# Minibinder variants against a Eubacteriales VOC family protein

Target, a VOC family protein from Eubacteriales: MMKLEHVAIWTHQLESLKEFYVRYFGAEPNEKYVTEEDFDGRFTSYFLSFASGARLELMMLDCIPQGDNIRGFESTGLTHIAFSVDTQEELDRIFAELESGRVPIIGRPRMTGDGYYEACVLDPDGNRVEITVTP

Starting design, a helical minibinder of 92 residues: GEDAVERAERILNAIEDNNDRAIFKYSFRKLFKYADSDEARDDVADQLEFLQDSGALQEFLDAAWDYFAAGGDDAEELLNDLKRVYEEVKNR

The two are predicted to dock like this:
């Protein structure tokens, strides 16, 4: 059976990004991997494990260019990550922790038109992170 | 003239801090959507450029950070924050 093993994010602030997912989303990091083999510079990374079994890979290498493009407000490519929880009460508790931490909020918990209860925040790199209750 | 999005893109590209870049991007998205005319969008771009040229863009970014940390519900509030910071800097 095929499973989504992980997705990866390039970042210029590896430790801050790791700490965000550990603190708010229950991530379990491995030991930091460091190498200069086959890279132009010092490559560092973490794999973050979640209860579901899927992982998030965070990668840093100084020469990776910053890729933001504001034209049209969206670009093709991966747009966000979503985490699910079982109940609205659990989502509200996690959201209160995010709010207490002054994490930027771009969508407060609400029912969507298609019946999902969800909220949306930004991680330290400005990536959209959705939290949703599965129907 | 250049459109407001091109002007905002140049400002974004000059911001080095990733958190500030994200806050700027989402601030401009809210302001651009709220400002529903070319003239209003040009006013937003004018004020942001003035703040950048004056070395004071960070004052708006700090206000925008607080706006999003408080929930980011009302785009008029963010526009008023921009105008307030702009007037404060202009009158120095």
């Amino acid at each position: 059976m095929m499973k989504l093993e992980h997705v990866a994010i390039w970042t210029h602030q590896l430790e801050s990004l790791k700490e965000f997912y550990v603190r708010y989303f229950g991530a379990e990091p491995n030991e930091k991997y460091v190498t200069e083999e086959d890279f132009d510079g010092r490559f560092t990374s973490y794999f973050l494990s979640f209860a579901s079994g899927a992982r998030l890979e965070l990668m840093m290498l100084d020469c990776i260019p910053q890729g933001d493009n504001i034209r049209g407000f969206e670009s093709t490519g991966l747009t966000h990550i979503a985490f699910s929880v079982d109940t609205q009460e659990e989502l509200d508790r996690i959201f209160a922790e995010l709010e207490s931490g002054r994490v930027p909020i771009i969508g407060r918990p609400r029912m969507t038109g298609d019946g999902y209860y969800e909220a949306c925040v930004l991680d330290p790199d400005g990536n959209r992170v959705e939290i949703t209750v599965t129907p | 003239g250049e459109d407001a999005v091109e002007r905002a893109e140049r400002i974004l590209n000059a911001i080095e801090d990733n958190n500030d870049r994200a806050i700027f991007k989402y601030s401009f998205r809210k302001l651009f959507k709220y400002a529903d005319s070319d003239e209003a969008r040009d006013d937003v771009a004018d004020q942001l450029e003035f703040l950048q040229d004056s070395g004071a863009l960070q004052e708006f970014l700090d206000a925008a950070w607080d706006y999003f940390a408080a929930g980011g519900d009302d785009a008029e509030e963010l526009l008023n924050d921009l105008k307030r910071v702009y007037e404060e800097v202009k009158n120095r």

The site has two main parts. One is a target loop from Q66 to E74, where hydrophobic I70 and F73 lie among charged residues. The other spans target R102 to R108, with L122 and P124 alongside. In the starting design, binder helix 1 meets the first part, helix 4 meets the second, and helix 2 reaches both.

All structures and binding effects described here are computed predictions, not measurements. Each variant is made from the best design so far, the incumbent, and compared with it.

## 1. G71F

Binder G71 sits in a loop, just brushing target I105 and R108. The predicted affinity of G71F declines from that of the incumbent. The variant cannot be placed reliably on the target, so its contacts are unknown. The loop may need the flexibility of glycine or lack room for a ring.

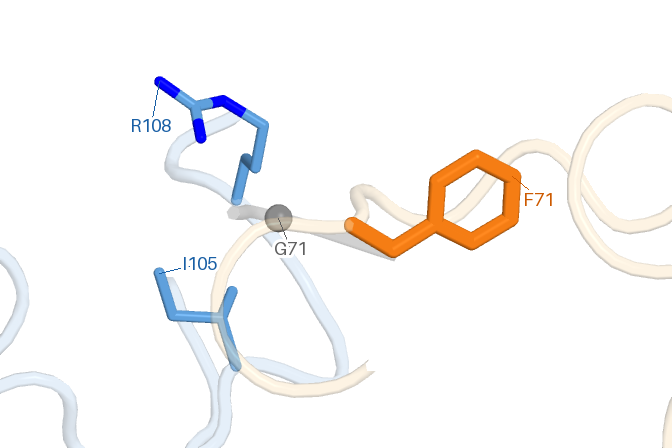
G71F is laid onto the earlier design's pose, with the old side chain gray, the new one orange and target I105 and R108 blue. Throughout, dashed lines are the polar contacts of just the one model drawn; the description keeps to bonds found in a majority of the models.

## 2. E9Y+F32R+F68D+A69Q

Binder E9 in helix 1 rests on target I70, and binder F32 in helix 2 on target F73. In helix 4, F68 covers target P104 and I106 and shares a backbone hydrogen bond with I105, while binder A69 touches target R102.

Together the swaps weaken predicted binding. No dependable pose emerges. Putting charges in place of two rings that face hydrophobic residues is a plausible cost, but no single swap can be blamed.

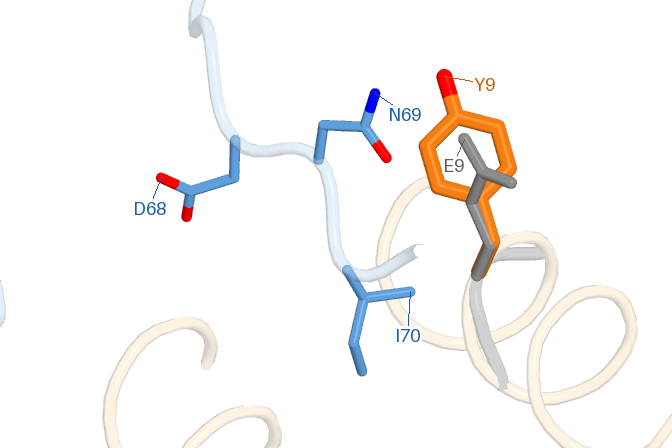
E9Y is overlaid on the earlier design's pose beside target D68, N69 and I70.

## 3. D3N

Binder D3 lies in the opening loop and has no steady contact with the target. D3N is expected to leave the strength of the complex about unchanged, and the incumbent stays. The variant's placement is uncertain, but this charge seems to matter little in the starting design.

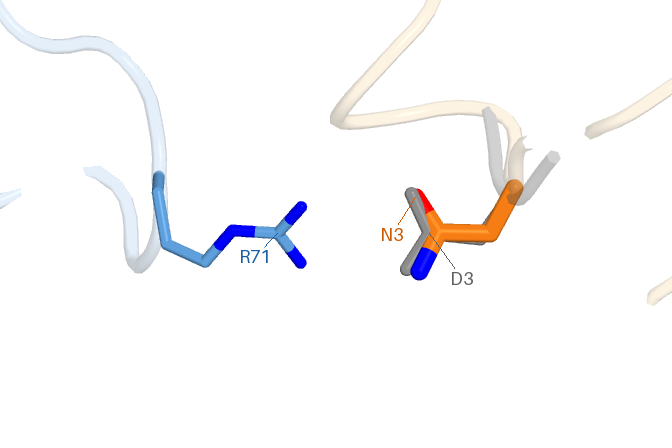
D3N is shown on the earlier design's pose near target R71.

## 4. E6K+R21N+F24R+Y26F

Binder E6 in helix 1 grazes target R71, and binder F24 in helix 2 grazes target I70. Also in helix 2, R21 lies against target Q66 and forms a salt bridge with D68, while binder Y26 nestles among target I106, L122 and R128.

With these swaps, modelled binding is down against the incumbent. The new contacts cannot be assigned. Loss of the salt bridge or the tyrosine hydroxyl could contribute, as could the two new positive charges.

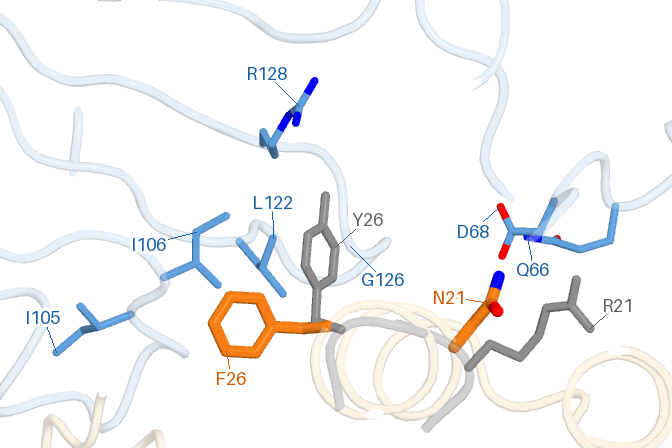
Y26F and R21N are laid onto the earlier design's pose with target Q66, D68, I106, L122 and R128.

## 5. L12M

Binder L12 in helix 1 packs against target I70. The L12M variant roughly keeps its predicted affinity and is not carried forward. Its pose is unresolved, though methionine is plausibly close enough in size and hydrophobicity to stand in for leucine.

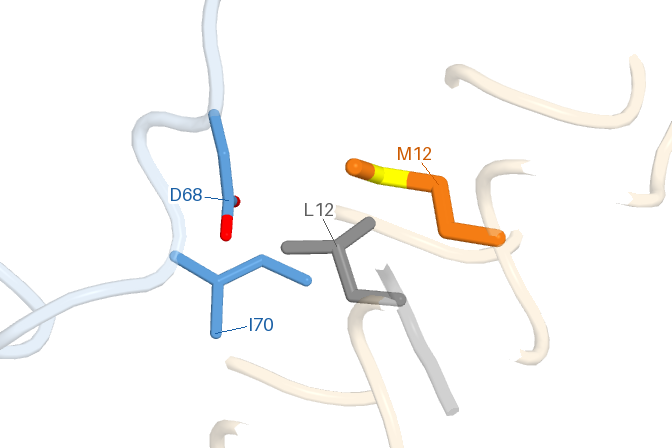
L12M appears beside target D68 and I70.

## 6. V5A+N18V+R29Q+F32Y

Binder V5 in helix 1 touches target R71. In helix 2, N18 skims target H12, Q13, Q66, P124 and D125. Binder R29 and F32 both lean on target F73, and the arginine also hydrogen-bonds to that residue's backbone and forms a salt bridge with target E74.

Predicted affinity improves over the incumbent, and all four swaps are carried forward.

The binder shifts on the target. Its A5 and Y32 meet target R71, its V18 settles on target P124, and its Q29 lies against target I70 and G72 while hydrogen-bonding to the backbone of N69. Binder A22 gains contact with target L122, and binder D62 a salt bridge with target R102, although binder E9 now approaches the like charge of target D68. Three binder contacts disappear: R21 with target D68, Y26 with target R128 and W65 with target P104. Valine on proline is a sensible nonpolar match, but the gain may come from any part of this rearrangement.

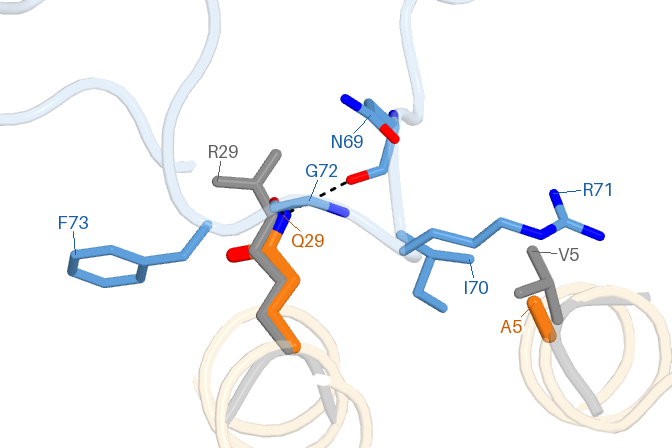
R29Q and V5A are shown along target N69 to F73, with the old binder laid onto the new pose.

## 7. K25F

Binder K25 in helix 2 now forms a salt bridge with target D68. K25F is predicted to weaken binding. There is no trustworthy pose to inspect, but a rigid nonpolar ring probably suits this acidic neighbourhood less well than a flexible amine does.

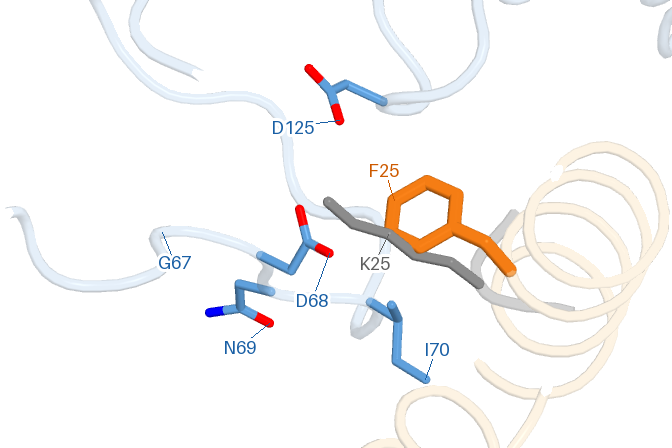
K25F is drawn with target G67 to I70 and D125.

## 8. D81V

Binder D81 sits in helix 5 and makes no lasting contact with the target. D81V is expected to strengthen the complex greatly, and the variant becomes the incumbent.

V81 has no steady target contact either. Elsewhere, binder W65 gains packing and a backbone hydrogen bond at target V103, and binder E9 moves away from target D68 to rest on I70. The contacts do not explain how the swap brings this about. An effect on the packing of the binder's own helices is one possibility.

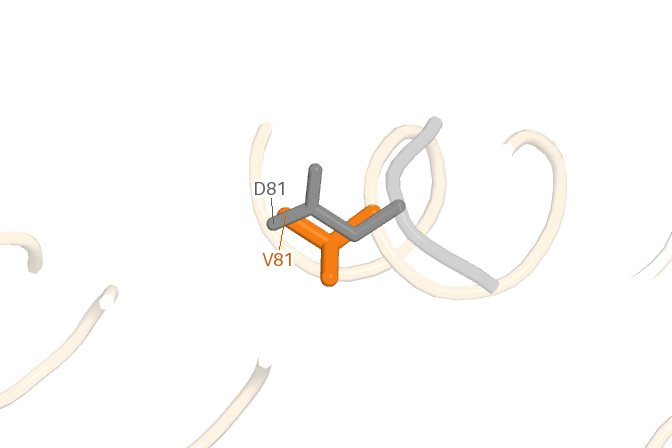
D81V is shown with no target residue close enough to draw.

## 9. W65D

Binder W65 in helix 4 lies against target E99, R102, V103 and I105, and hydrogen-bonds to the backbone of R102 and V103. With W65D, computed binding is far down against the incumbent.

Aspartate only grazes target P104 and I105. The salt bridges from binder K25 to target D68 and from binder D62 to target R102 break, while binder E9 and L12 move onto target Q66. A short acid probably leaves the ring's space unfilled, and target E99 may repel it.

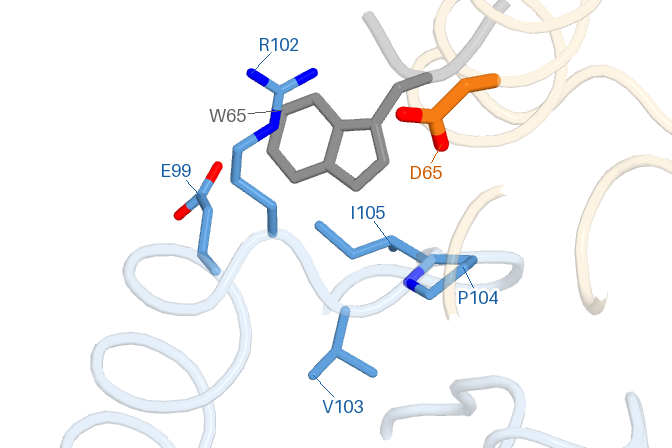
W65D is shown with target E99 and R102 to I105.

## 10. Q29Y+Y32R+R41V+F68W

In helix 2, binder Q29 hydrogen-bonds to the backbone of target N69 and touches I70 and G72, while binder Y32 rests on target R71. Binder R41 in helix 3 has no steady partner on the target, and F68 in helix 4 now only brushes target I105.

This variant suffers a large loss of predicted affinity. Its binding geometry is unclear. An arginine facing target R71 could be repelled, but the effects of the four swaps cannot be separated.

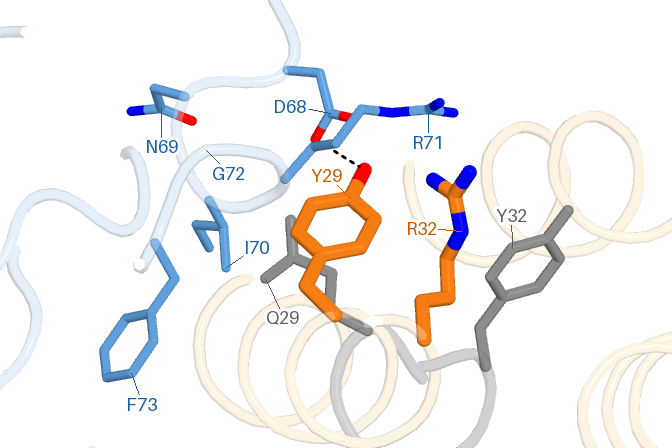
Q29Y and Y32R appear along target D68 to F73.

## 11. N19W+F28I+K33V+W65N

In helix 2, binder N19 hydrogen-bonds to the backbone of target G101 and R102 and touches P104. Binder F28 and K33 meet target I70 and F73 respectively, and W65 in helix 4 lies on target E99, R102, V103 and I105.

Predicted affinity declines steeply from the incumbent.

Binder W19 spreads over target F20, V103, P104, D123 and P124, and binder I28 and V33 keep the old partners. Binder N65 scarcely reaches target P104, and the salt bridges of binder K25 and D62 are lost. Removing the ring at 65 is a likely contributor, given W65D, though the other swaps may add to the cost.

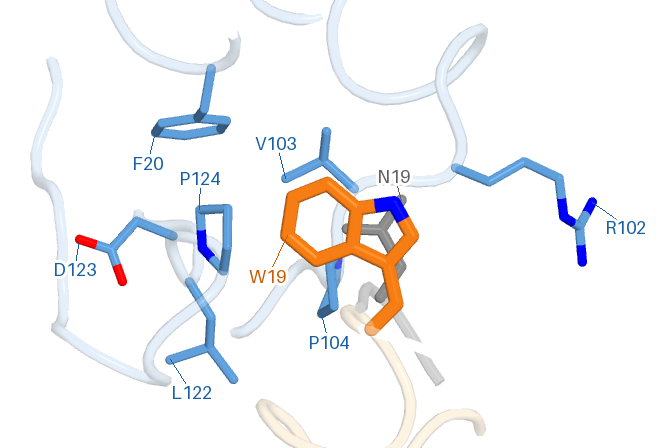
N19W is drawn among target F20, R102 to P104 and L122 to P124.

## 12. Q29K

Binder Q29 in helix 2 lies on target I70 and G72 and hydrogen-bonds to the backbone of N69. Q29K has essentially no effect on predicted binding, so glutamine stays. Lysine keeps the packing without the hydrogen bond, which suggests that laying a long side chain along this loop matters more than the bond.

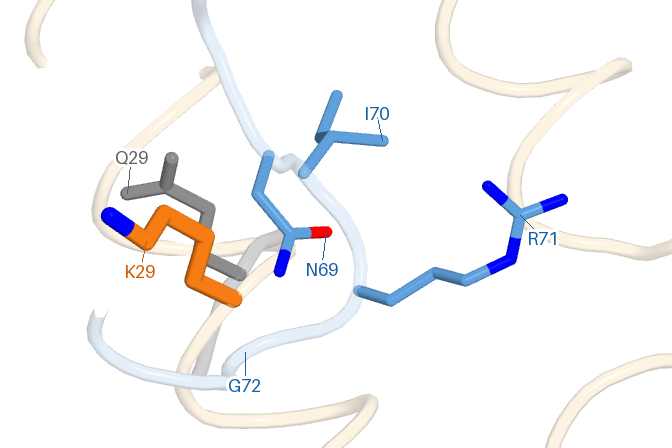
Q29K is shown beside target N69 to G72.

## 13. W65Q

This swap puts an amide in place of the helix 4 ring that covers target E99, R102, V103 and I105. W65Q is expected to weaken the complex greatly.

Glutamine touches target P104 and hydrogen-bonds to the backbone of I105, and binder F68 gains contact with target I106. However, binder D62 and D66 both lose their salt bridges to target R102. Since a neutral replacement also fares badly, the missing aromatic surface seems a better explanation than charge alone.

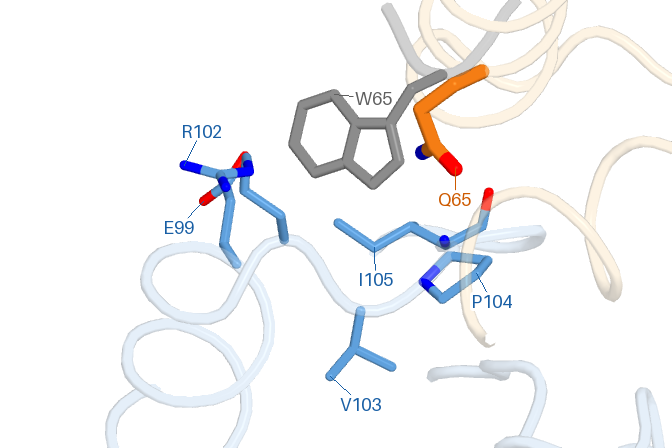
W65Q is drawn with target E99 and R102 to I105.

## 14. N19S

Binder N19 in helix 2 rests on target P104 and hydrogen-bonds to the backbone of G101 and R102. With N19S, modelled binding is down against the incumbent.

Serine touches target R102 and keeps that hydrogen bond, but gives up G101 and P104. Binder A22 slides from target L122 to P104, and binder K25 and D66 lose their salt bridges. The shorter side chain may seat helix 2 less favorably.

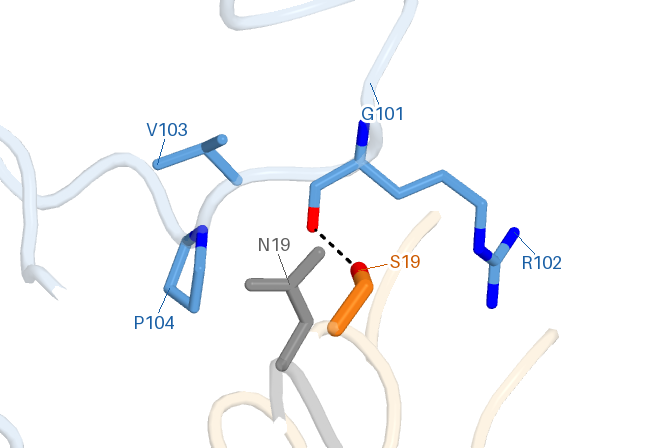
N19S appears next to target G101 to P104.

## 15. I23L

Binder I23 in helix 2 sits against target P104. The I23L variant gains predicted affinity and becomes the incumbent.

Leucine keeps the proline contact. Further along the helix, binder Q29 adds contact with target R71, and binder K33 touches target G72 and hydrogen-bonds to its backbone. The binder gives up the N19 hydrogen bond to target R102, the K25 salt bridge to target D68 and the W65 packing against target V103. Moving the side-chain branch away from the backbone may let the helix settle better across the site.

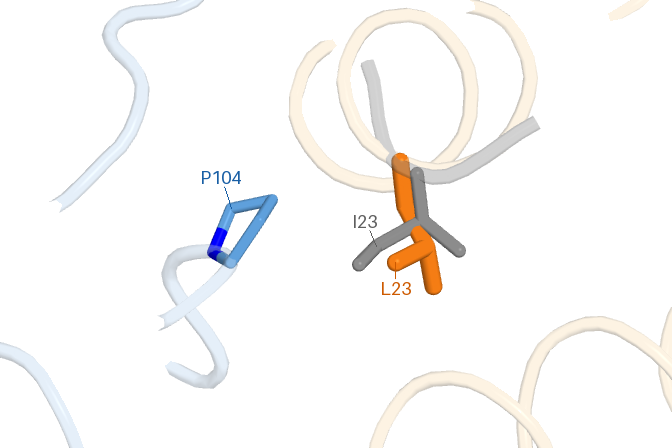
I23L is shown with target P104.

## 16. A69E

Binder A69 in helix 4 hydrogen-bonds through its backbone to target R108. The predicted affinity of A69E declines from that of the incumbent.

Glutamate keeps that bond and adds a salt bridge with target R108, but it also presses against the like-charged E99. Binder Q29 loses contact with target R71, and binder Y32 loses a hydrogen bond to target R71 and packing against F73. The repulsion and these losses probably outweigh the new bridge.

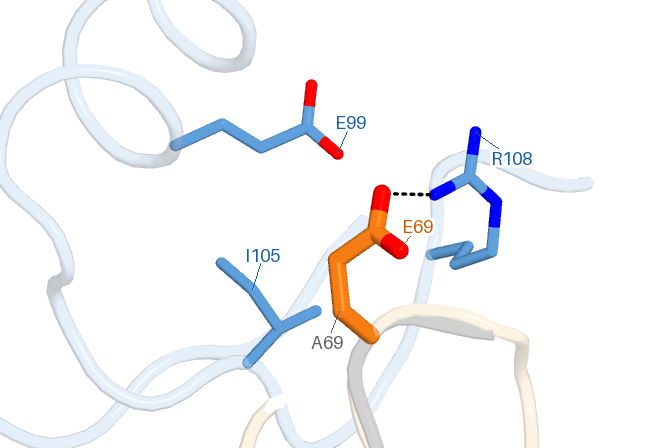
A69E is drawn with target E99, I105 and R108.

## 17. L23W

Binder L23 in helix 2 rests on target P104. L23W sharply weakens predicted binding.

Tryptophan reaches both target P104 and I105. Binder W65 regains packing against target V103 but loses its hydrogen bonds to the target backbone, and binder D66 loses its salt bridge with target R102. Where isoleucine and leucine fit, the larger ring probably crowds the surface used by helix 4.

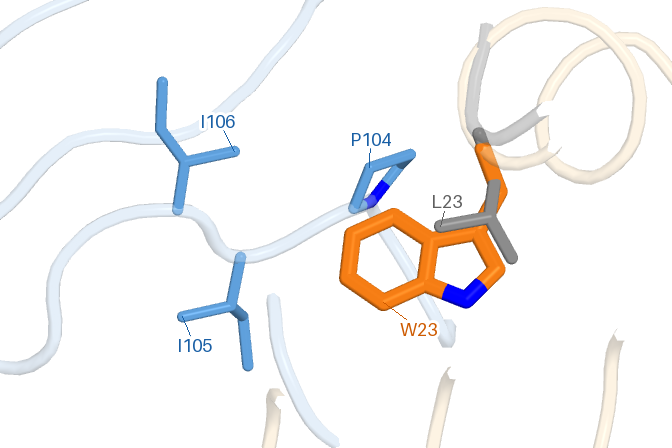
L23W appears beside target P104, I105 and I106.

## 18. W65F

In the incumbent, binder W65 lies against target E99, R102 and I105 and hydrogen-bonds to the backbone of R102 and V103. W65F is expected to leave the complex about as strong as before, and tryptophan stays.

Phenylalanine packs against target E99, R102 and P104 without either hydrogen bond. Set beside the aspartate and glutamine variants, this suggests that aromatic packing is the main contribution of position 65.

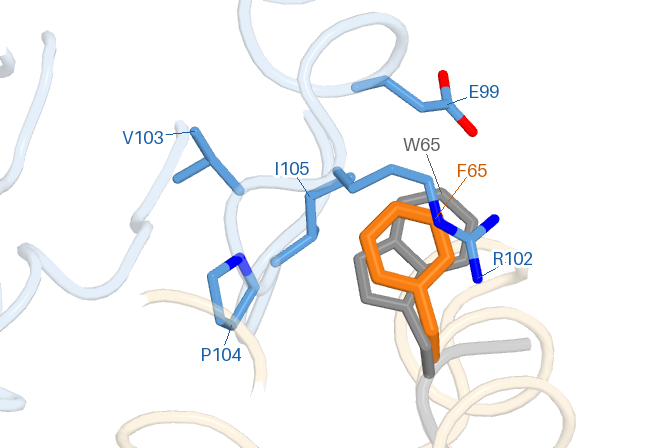
W65F is shown with target E99 and R102 to I105.

## The best design and what the target favors

The best design carries V5A+N18V+I23L+R29Q+F32Y+D81V. It is predicted to bind far better than the start, and its interface is modelled with confidence.

Final sequence: GEDAAERAERILNAIEDVNDRALFKYSFQKLYKYADSDEARDDVADQLEFLQDSGALQEFLDAAWDYFAAGGDDAEELLNVLKRVYEEVKNR

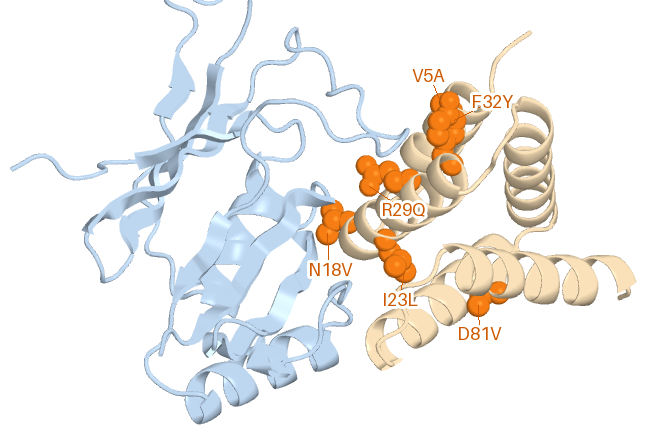
The whole final complex is shown with the target pale blue, the binder pale orange and side chains that differ from the start as orange spheres.

The predictions favor an aromatic residue, tryptophan or phenylalanine, at binder position 65, with acids at 62 and 66 pairing with target R102. Against target P104, they prefer leucine to isoleucine at binder position 23, and asparagine to serine at 19. Binder V18, A22 and Y26 cover the hydrophobic patch of target P124, L122 and I106, although none is tested alone.

Along target N69 to F73, the modelled interface uses rings at binder positions 28 and 32, lysine at 33, and a long polar side chain at 29, where glutamine and lysine do about equally well. Lysine is preferred to phenylalanine at binder position 25. Away from the interface, valine is strongly favored over aspartate at 81.

The predictions argue against a smaller polar residue at binder position 65, a bulky ring at 23 or at the loop glycine 71, and an acid at 69 next to target E99. They also favor judging each swap across the whole site, since a new local contact can come with losses elsewhere.